# Editing a minibinder against a fungal RNase III domain

The starting design is a 68-residue helical minibinder set against an RNase III domain-containing protein from Pseudocercospora. All structures and outcomes here are model predictions, and experiments might tell a different story.

Target sequence (possibly one domain of the protein): MASRLENAKTFIEHLTGHKFTNSNLLIEALDTTGQRARESNRRLALLGDKLMVHIIADGWYASNAPLVRGQTLLERICGNDNLATVGFNIGLDAHVVVHPGQRGAVSRKTMATTVEAVVGAIYVDSGKDIETVKDAMVCIGLNPSGV

Starting binder: MITPEQFAKARERGAALAEFPAVPEEVREMLRRLLSSGELDALTPQEAYDRMHSEIGAAYERVRRAQQ

Folding the sequences together gives this model.
């Protein structure tokens, strides 16, 4: 029987095409308890957040669309509500590690942070490959092409 | 806008999920049906992408509600 970590790795590989070589990055991205890292997954989430903003802003700039369109895209796509919805829509909640006392559903804030952290983890594990991150975003339903 | 190449990649990932046992059976059955039905072939890449992700999300939600 495959371990929880192996199930999560295979899930992310099937979902995004990215095969983790450093499993500790995925462990960190999925751990919201703070037991493995002081900040839990929030450092990876900060990185992932700025990567998504960069990718969307880059596409917006290249499209020559008005400024307000770029601001709207960033709010809509990178906002916690959309990130949470995307995470639940792909079933990521089954793989998130929460404190045992959290018997209910993964919160929307926790899901949004975890989506960001997974994006950040893929970036680091891929050797800082922006194209890998862009492909992963498309595959999970974060469509940066909304411009 | 989602390009045909981007959708082909996303479709390939959906097909991979359809065969992964840790994905709930209802989600896998929906994916197999949707991807084999020809329904997505009648749509633009953007429409097909949106349809596939909407269906995945709806299936996961049905699984969650059934577990309550």
């Amino acid at each position: 029987m495959a371990s929880r970590l192996e199930n999560a790795k295979t899930f992310i590989e099937h979902l995004t095409g990215h095969k983790f070589t450093n499993s500790n990055l995925l462990i960190e991205a999925l751990d919201t308890t703070g037991q493995r890292a002081r900040e839990s997954n929030r450092r990876l989430a900060l990185l992932g957040d700025k990567l998504m903003v960069h990718i969307i802003a880059d596409g917006w700039y290249a499209s020559n669309a008005p400024l307000v369109r770029g601001q709207t895209l960033l709010e809509r796509i990178c906002g916690n509500d959309n990130l949470a919805t995307v995470g639940f829509n792909i079933g990521l909640d089954a793989h998130v590690v929460v404190h045992p006392g959290q018997r209910g559903a993964v919160s929307r804030k926790t899901m949004a942070t975890t989506v960001e952290a997974v994006v950040g983890a893929i970036y680091v594990d891929s050797g800082k490959d922006i194209e890998t991150v862009k492909d992963a975003m498309v595959c999970i339903g974060l469509n940066p092409s909304g411009v | 806008m989602i390009t045909p190449e981007q959708f082909a990649k996303a479709r390939e990932r959906g097909a991979a999920l359809a065969e992964f046992p840790a994905v709930p059976e209802e989600v896998r059955e929906m994916l197999r049906r949707l991807l084999s039905s020809g329904e997505l072939d009648a749509l633009t890449p953007q429409e097909a992408y949106d349809r596939m992700h909407s269906e995945i999300g709806a299936a996961y939600e049905r699984v969650r509600r059934a577990q309550q």

The binder's first helix and the loop after it lie along target residues N7 to G17, with the helix also reaching D135, V138 and C139. Its third helix runs from the target's V138–G141 stretch to the F88–D93 patch, and its N-terminus meets target N143 and S145. Each variant carries one edit to the incumbent, the best design so far.

## 1. A22V

Binder A22, in the loop after helix 1, only grazes target N7. What happens when it becomes valine?

Result: The variant comes out far behind in the prediction and is dropped. It has no reliable pose. A branched side chain may crowd this loop or change its shape, though the faint original contact offers little explanation.

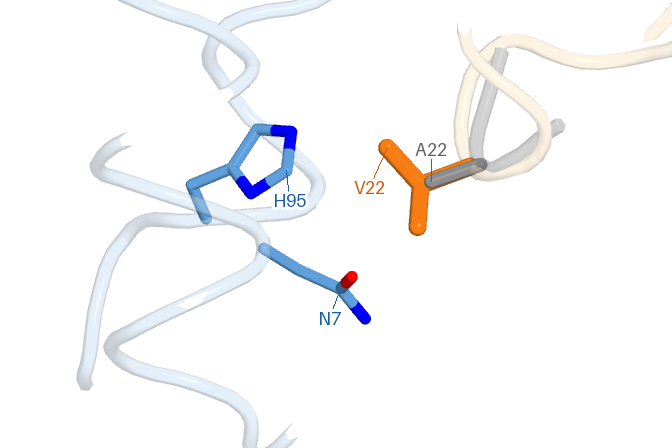
A22V laid onto the incumbent's pose near target N7 and H95, with the old side chain gray, the new one orange and target residues blue. Only one of the repeated predictions is pictured each time, with dashes for its possible hydrogen bonds; the text goes by what most predictions agree on, which may be fewer bonds.

## 2. R13K

Binder R13, on helix 1, hydrogen-bonds to the backbone of target E13 and rests against H14, L15, T16, G17 and C139. How does lysine fare here?

Result: The edit is predicted to impair binding severely and is not kept. Lysine touches only target C139, and binder F20 loses target N7. Since the charge is unchanged, arginine's reach and flat, hydrogen-bonding guanidinium group are probably what suit this site.

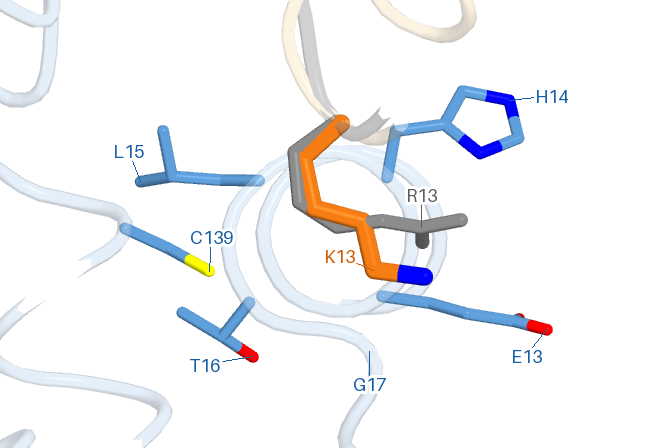
R13K with target E13 through G17 and C139.

## 3. R64E

On helix 3, binder R64 forms a salt bridge with target D93, lies against F88 and hydrogen-bonds to its backbone. What does glutamate do in its place?

Result: A large destabilization of the complex is predicted, so R64 stays. The variant finds no dependable placement. Glutamate cannot donate the hydrogen bond and would bring a negative charge toward target D93, both plausible costs.

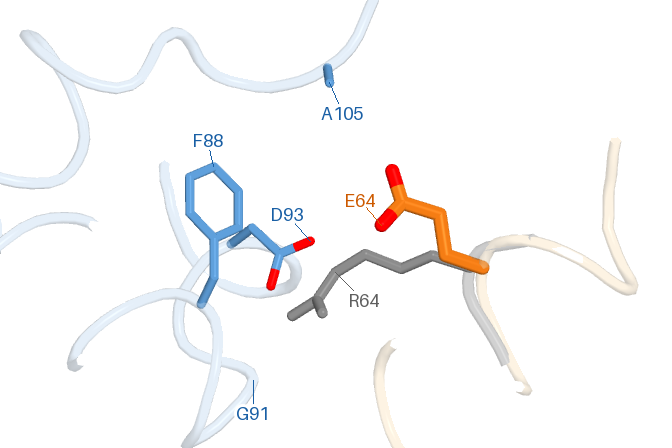
R64E laid onto the incumbent's pose beside target F88, G91 and D93.

## 4. R64M

The same binder arginine, with its links to target F88 and D93, now becomes methionine. How does a long, uncharged side chain compare?

Result: This variant also falls far behind in the prediction, with no trustworthy pose, and is discarded. Charge repulsion therefore seems insufficient to explain the glutamate result. What both replacements lack is the ability to form arginine's salt bridge and hydrogen bond.

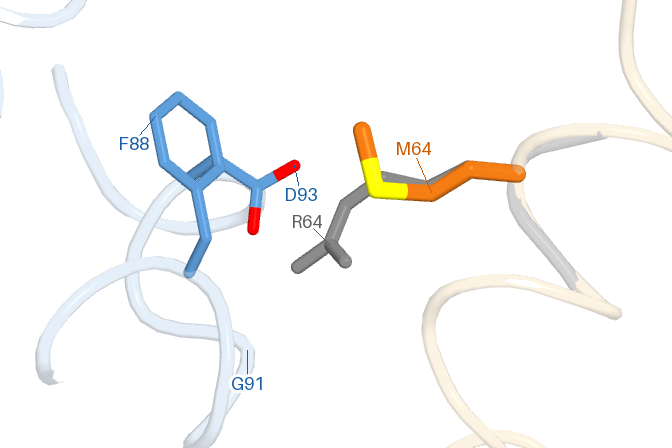
R64M laid onto the incumbent's pose beside target F88, G91 and D93.

## 5. I56A

Binder I56, on helix 3, makes only glancing contact with target N89. What follows from shortening it to alanine?

Result: Predicted binding is greatly impaired, and the incumbent stands. The variant's position on the target is uncertain. So faint a contact does not explain the loss, but hydrophobic bulk here may support the binder's fold or help fill the interface.

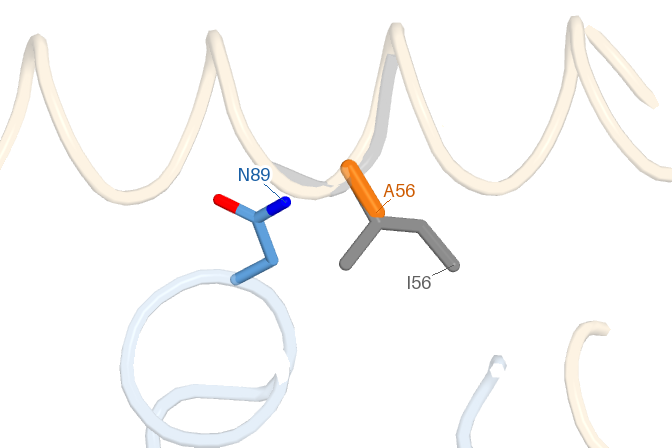
I56A laid onto the incumbent's pose near target N89.

## 6. A22F

Binder A22, at the fringe of target N7, is replaced by phenylalanine. What is the effect of an aromatic ring in this loop?

Result: The edit is predicted to destabilize the complex greatly and is set aside. Again no reliable pose emerges. Valine and phenylalanine differ in shape but both exceed alanine in size, which suggests that room is limited.

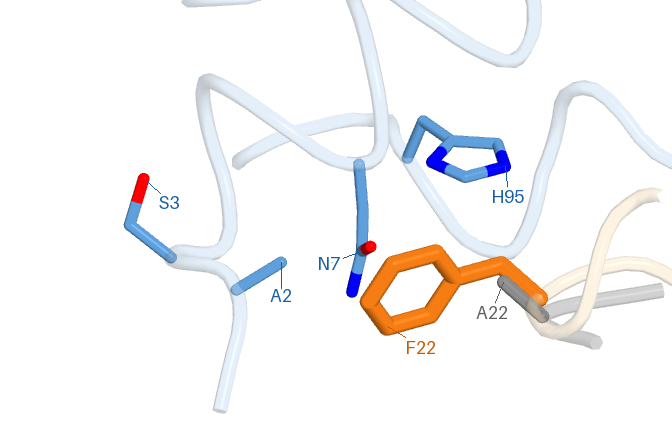
A22F laid onto the incumbent's pose near target A2, S3, N7 and H95.

## 7. K9D

Binder K9, on helix 1, touches target D135 and C139 and forms a salt bridge with D135. How does the complex respond to aspartate?

Result: The variant lands far behind in the prediction, leaving the incumbent in place. The binder adopts a different pose, where D9 has no lasting target contact. Aspartate is short and a poor helix former, so it may disturb helix 1. This variant alone cannot show whether the lost salt bridge matters.

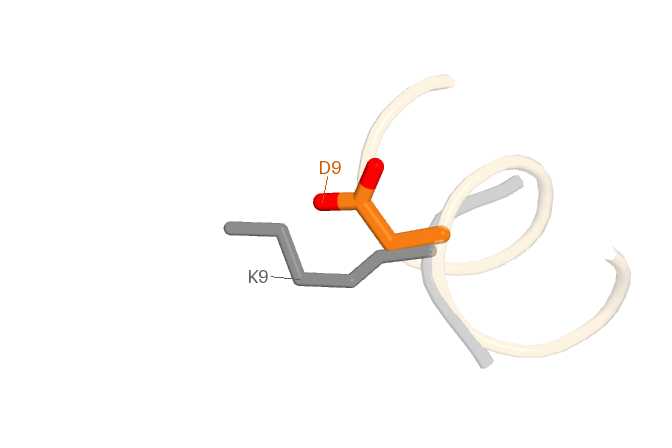
K9D with the earlier binder laid onto the variant's pose and no target residue near enough to draw.

## 8. R13V

Binder R13 spans target E13 through G17 and reaches C139. What happens with a compact valine there?

Result: The edit is predicted to impair binding and is not kept. Valine touches target L15 and C139 but makes no hydrogen bond to E13, and binder L17 loses target H14 and L15. Like lysine, valine seems unable to reproduce arginine's broad fit. The contacts do not explain why lysine fares worse.

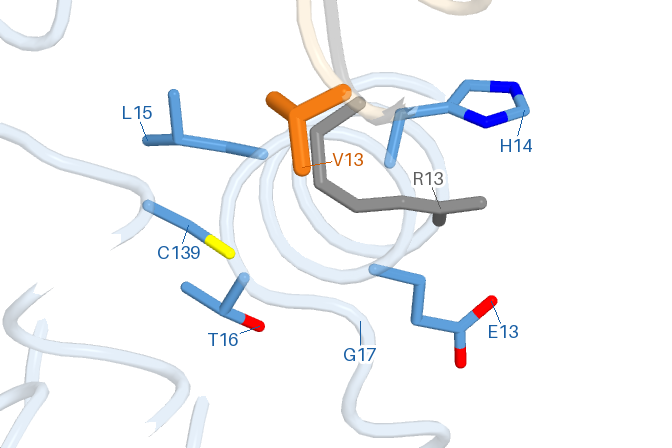
R13V with target E13 through G17 and C139.

## 9. Y49W

Binder Y49, on helix 3, sits against target V138 and G141 and hydrogen-bonds to the V138 backbone. How does tryptophan compare?

Result: The variant comes out ahead in the prediction and becomes the incumbent. W49 keeps the hydrogen bond and now lies across target G141, L142 and N143. The indole can donate a hydrogen bond while covering more of this loop. That likely outweighs the packing lost between binder R13 and target H14, and between binder F20 and target N7.

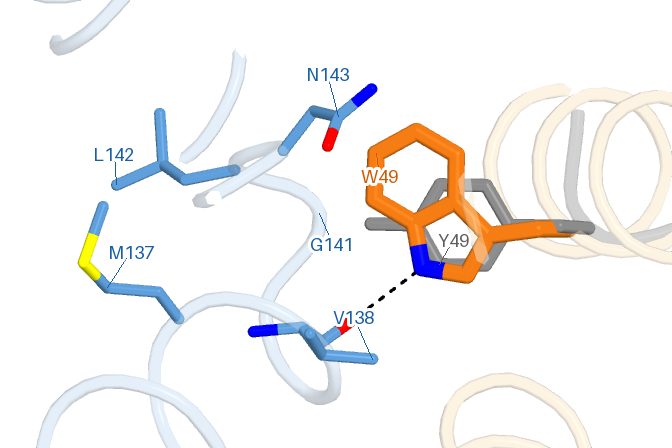
Y49W with target M137, V138, G141, L142 and N143.

## 10. I56M

In the incumbent carrying W49, binder I56 still just brushes target N89. What does methionine do here?

Result: The edit is predicted to improve binding and is carried forward. M56 settles against target I90, and binder Y60 gains a hydrogen bond to the I90 backbone. A longer, flexible hydrophobic chain appears to reach a surface that isoleucine misses, which also fits alanine's poor showing.

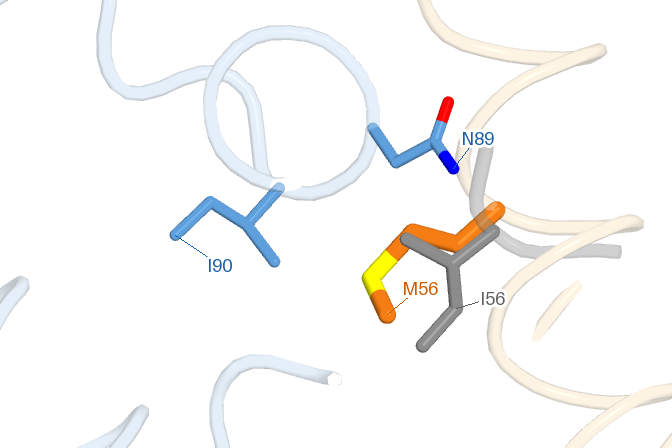
I56M with target N89 and I90.

## 11. M1R

The incumbent now has W49 and M56, and the backbone of its M1 hydrogen-bonds to target S145 and V147. What follows when M1 becomes arginine?

Result: Predicted binding is about the same, so M1 stays. R1 keeps these hydrogen bonds, and binder Y60 picks up contact with target N89. Because this position works through its backbone, the side chain probably matters little.

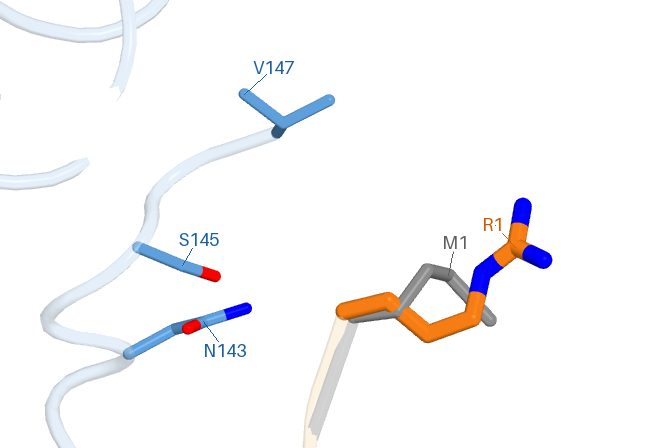
M1R with target N143, S145 and V147.

## 12. K9E

Binder K9 rests against target D135 and forms a salt bridge with it. How does glutamate fare?

Result: The variant finishes level in the prediction and is not adopted. E9 gives up the salt bridge and only skims target T16 and C139, so the bridge appears dispensable. Glutamate is longer than aspartate and better suited to a helix, which may explain their different outcomes, although aspartate was tried on an earlier incumbent.

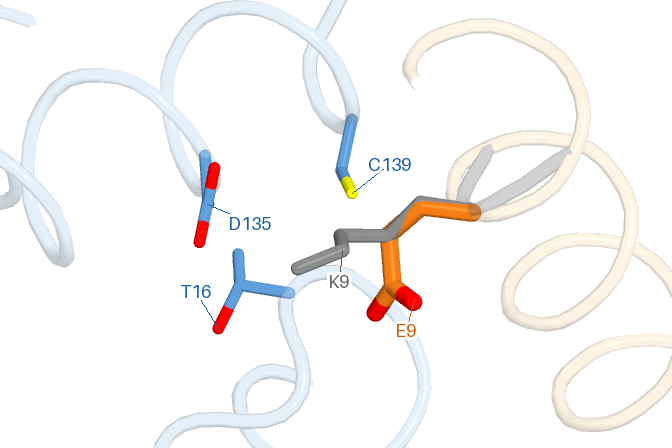
K9E with target T16, D135 and C139.

## 13. R64I

Binder R64 still holds target F88 by packing and a hydrogen bond, and D93 by a salt bridge. What is the effect of isoleucine?

Result: The complex is predicted to be destabilized, and R64 is retained. I64 is left with a faint touch on target D93. Every replacement tried removes arginine's polar links, the likely common cause. This loss is milder than the earlier ones, but the incumbent has changed too, so isoleucine need not be the better substitute.

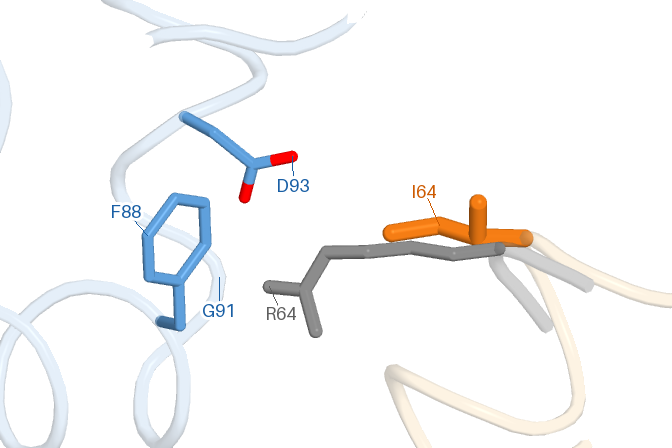
R64I with target F88, G91 and D93.

## 14. I2Y

Binder I2, in the N-terminal loop, leans on target N143. What happens when it becomes tyrosine?

Result: The variant comes out behind in the prediction and is dropped. Y2 keeps target N143 and adds V138, but binder W49 loses target L142, and binder R13 loses a hydrogen bond that it makes to the target H14 backbone in the incumbent. The ring may gain its contact by nudging more valuable residues out of place.

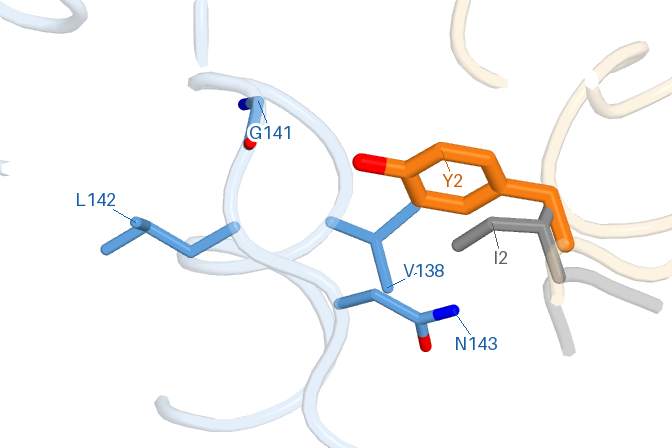
I2Y with target V138, G141, L142 and N143.

## 15. Q6E

Binder Q6, early in helix 1, lies against target V138. How does glutamate compare?

Result: Little change in binding is predicted, and Q6 remains. E6 meets target V138 as well. The two side chains are nearly the same shape, so this contact probably depends more on shape than on charge.

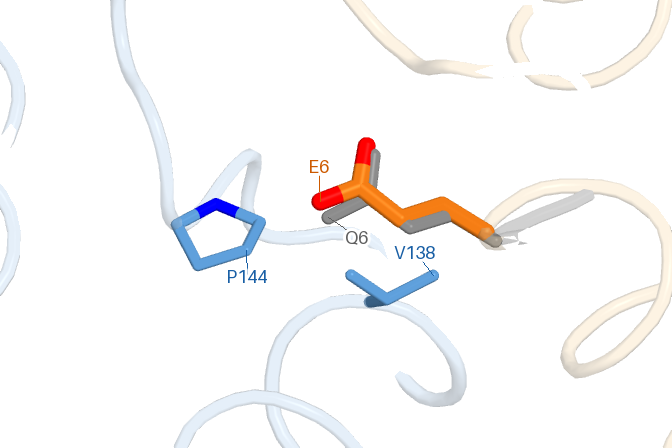
Q6E with target V138 and P144.

## 16. F20D

Binder F20, in the loop after helix 1, covers target T10, F11 and H14. What does aspartate do in its place?

Result: The edit is predicted to impair binding heavily and is rejected. No credible pose is found. One possible cause is the cost of burying a charge against this partly hydrophobic surface. The variant does not separate that from the loss of the ring.

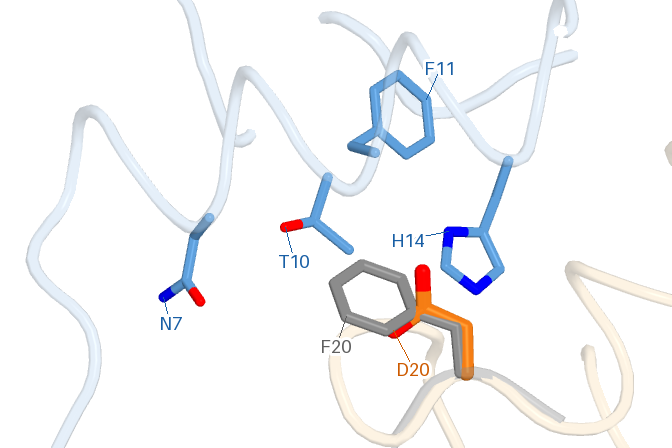
F20D laid onto the incumbent's pose beside target N7, T10, F11 and H14.

## 17. Y60R

Binder Y60, on helix 3, lies over target I90 and G91 and hydrogen-bonds to the I90 backbone. How does arginine fare here?

Result: The variant falls behind in the prediction, so Y60 stays. R60 keeps the same partners and the hydrogen bond, and the contacts therefore do not explain the loss. A rigid aromatic ring may simply fit this nonpolar patch better than a flexible, charged chain.

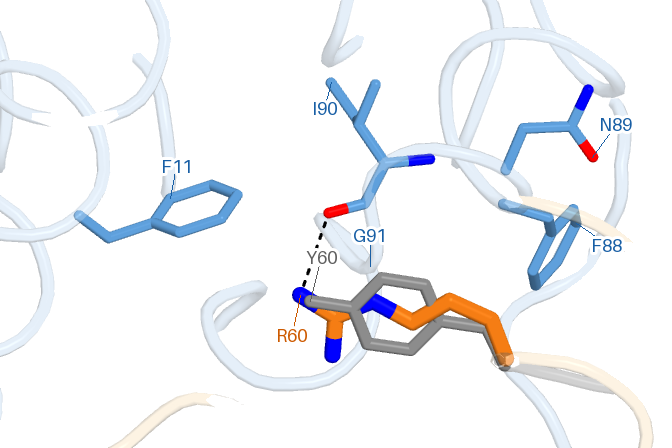
Y60R with target F11 and F88 through G91.

## 18. F20S

Binder F20, resting on target T10, F11 and H14, is changed to serine. What is the effect of a small, neutral, polar side chain?

Result: The edit is predicted to stabilize the complex, and this variant becomes the incumbent. S20 touches target H14 and hydrogen-bonds to it, while binder A22 now packs against target T10 and F11. Removing the ring seems to let the loop settle closer, with alanine taking over the packing. Aspartate's poor result thus more likely reflects its charge or geometry than the missing ring.

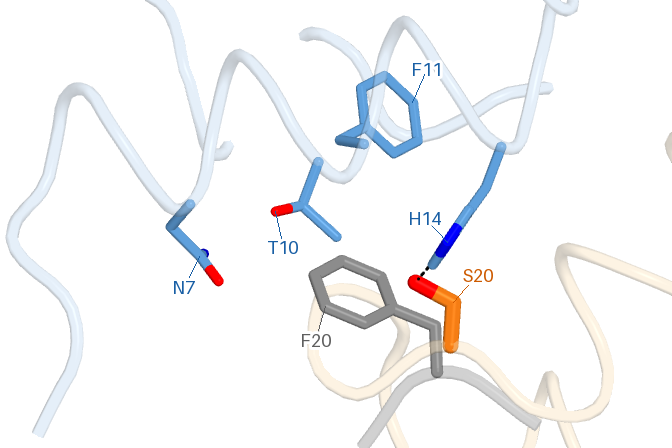
F20S with target N7, T10, F11 and H14.

## 19. K9E

With S20, W49 and M56 in place, binder K9 still touches target D135 and forms its salt bridge. How does glutamate fare in this setting?

Result: The prediction shows essentially no difference, and K9 is kept. E9 again loses the bridge and makes only light contact with target T16 and C139. The repeat supports the inference that this salt bridge contributes little.

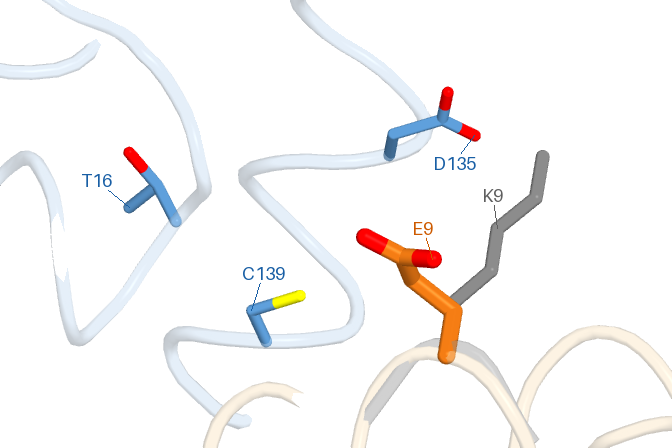
K9E with target T16, D135 and C139.

## The final design

The best design overall carries Y49W, I56M and F20S. It comes out far ahead of the start in the prediction, and its interface is modelled with confidence.

Final binder: MITPEQFAKARERGAALAESPAVPEEVREMLRRLLSSGELDALTPQEAWDRMHSEMGAAYERVRRAQQ

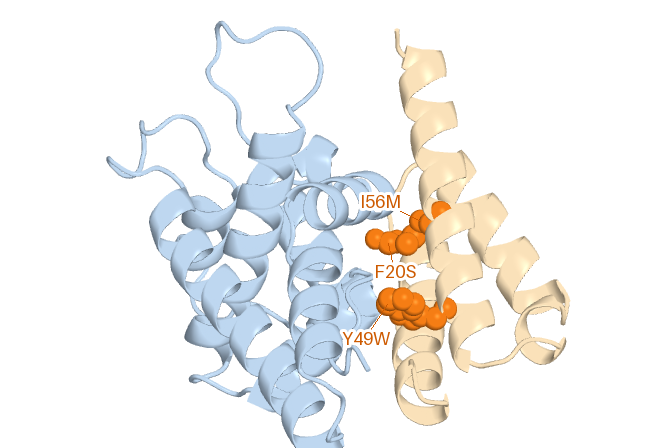
The whole final complex, with the target pale blue, the binder pale orange and the side chains that differ from the start shown as orange spheres.

## What this target wants from a binder

The predictions favor arginine at binder positions 13 and 64. Binder R13 hydrogen-bonds to the backbone of target E13 and H14 while spanning L15 to G17 and C139, and binder R64 ties together target F88 and D93. Every substitute tried at either position is predicted to impair binding, even lysine at 13.

Along helix 3, the predictions favor large side chains that cover the target's surface: tryptophan at 49 over target G141 to N143, methionine at 56 against I90, and tyrosine at 60 over I90 and G91. Both aromatic residues also hydrogen-bond to the target backbone. In the loop after helix 1, small residues are favored, with serine at 20 bonding to target H14 and alanine at 22 against T10 and F11. Binder A16, L17, P21, H53 and G57 also touch the target but are untested.

Arginine at binder position 1 and glutamate at 6 or 9 are predicted to be tolerated. The predictions argue against aspartate at 9 or 20, added bulk at 2 or 22, alanine at 56 and arginine at 60.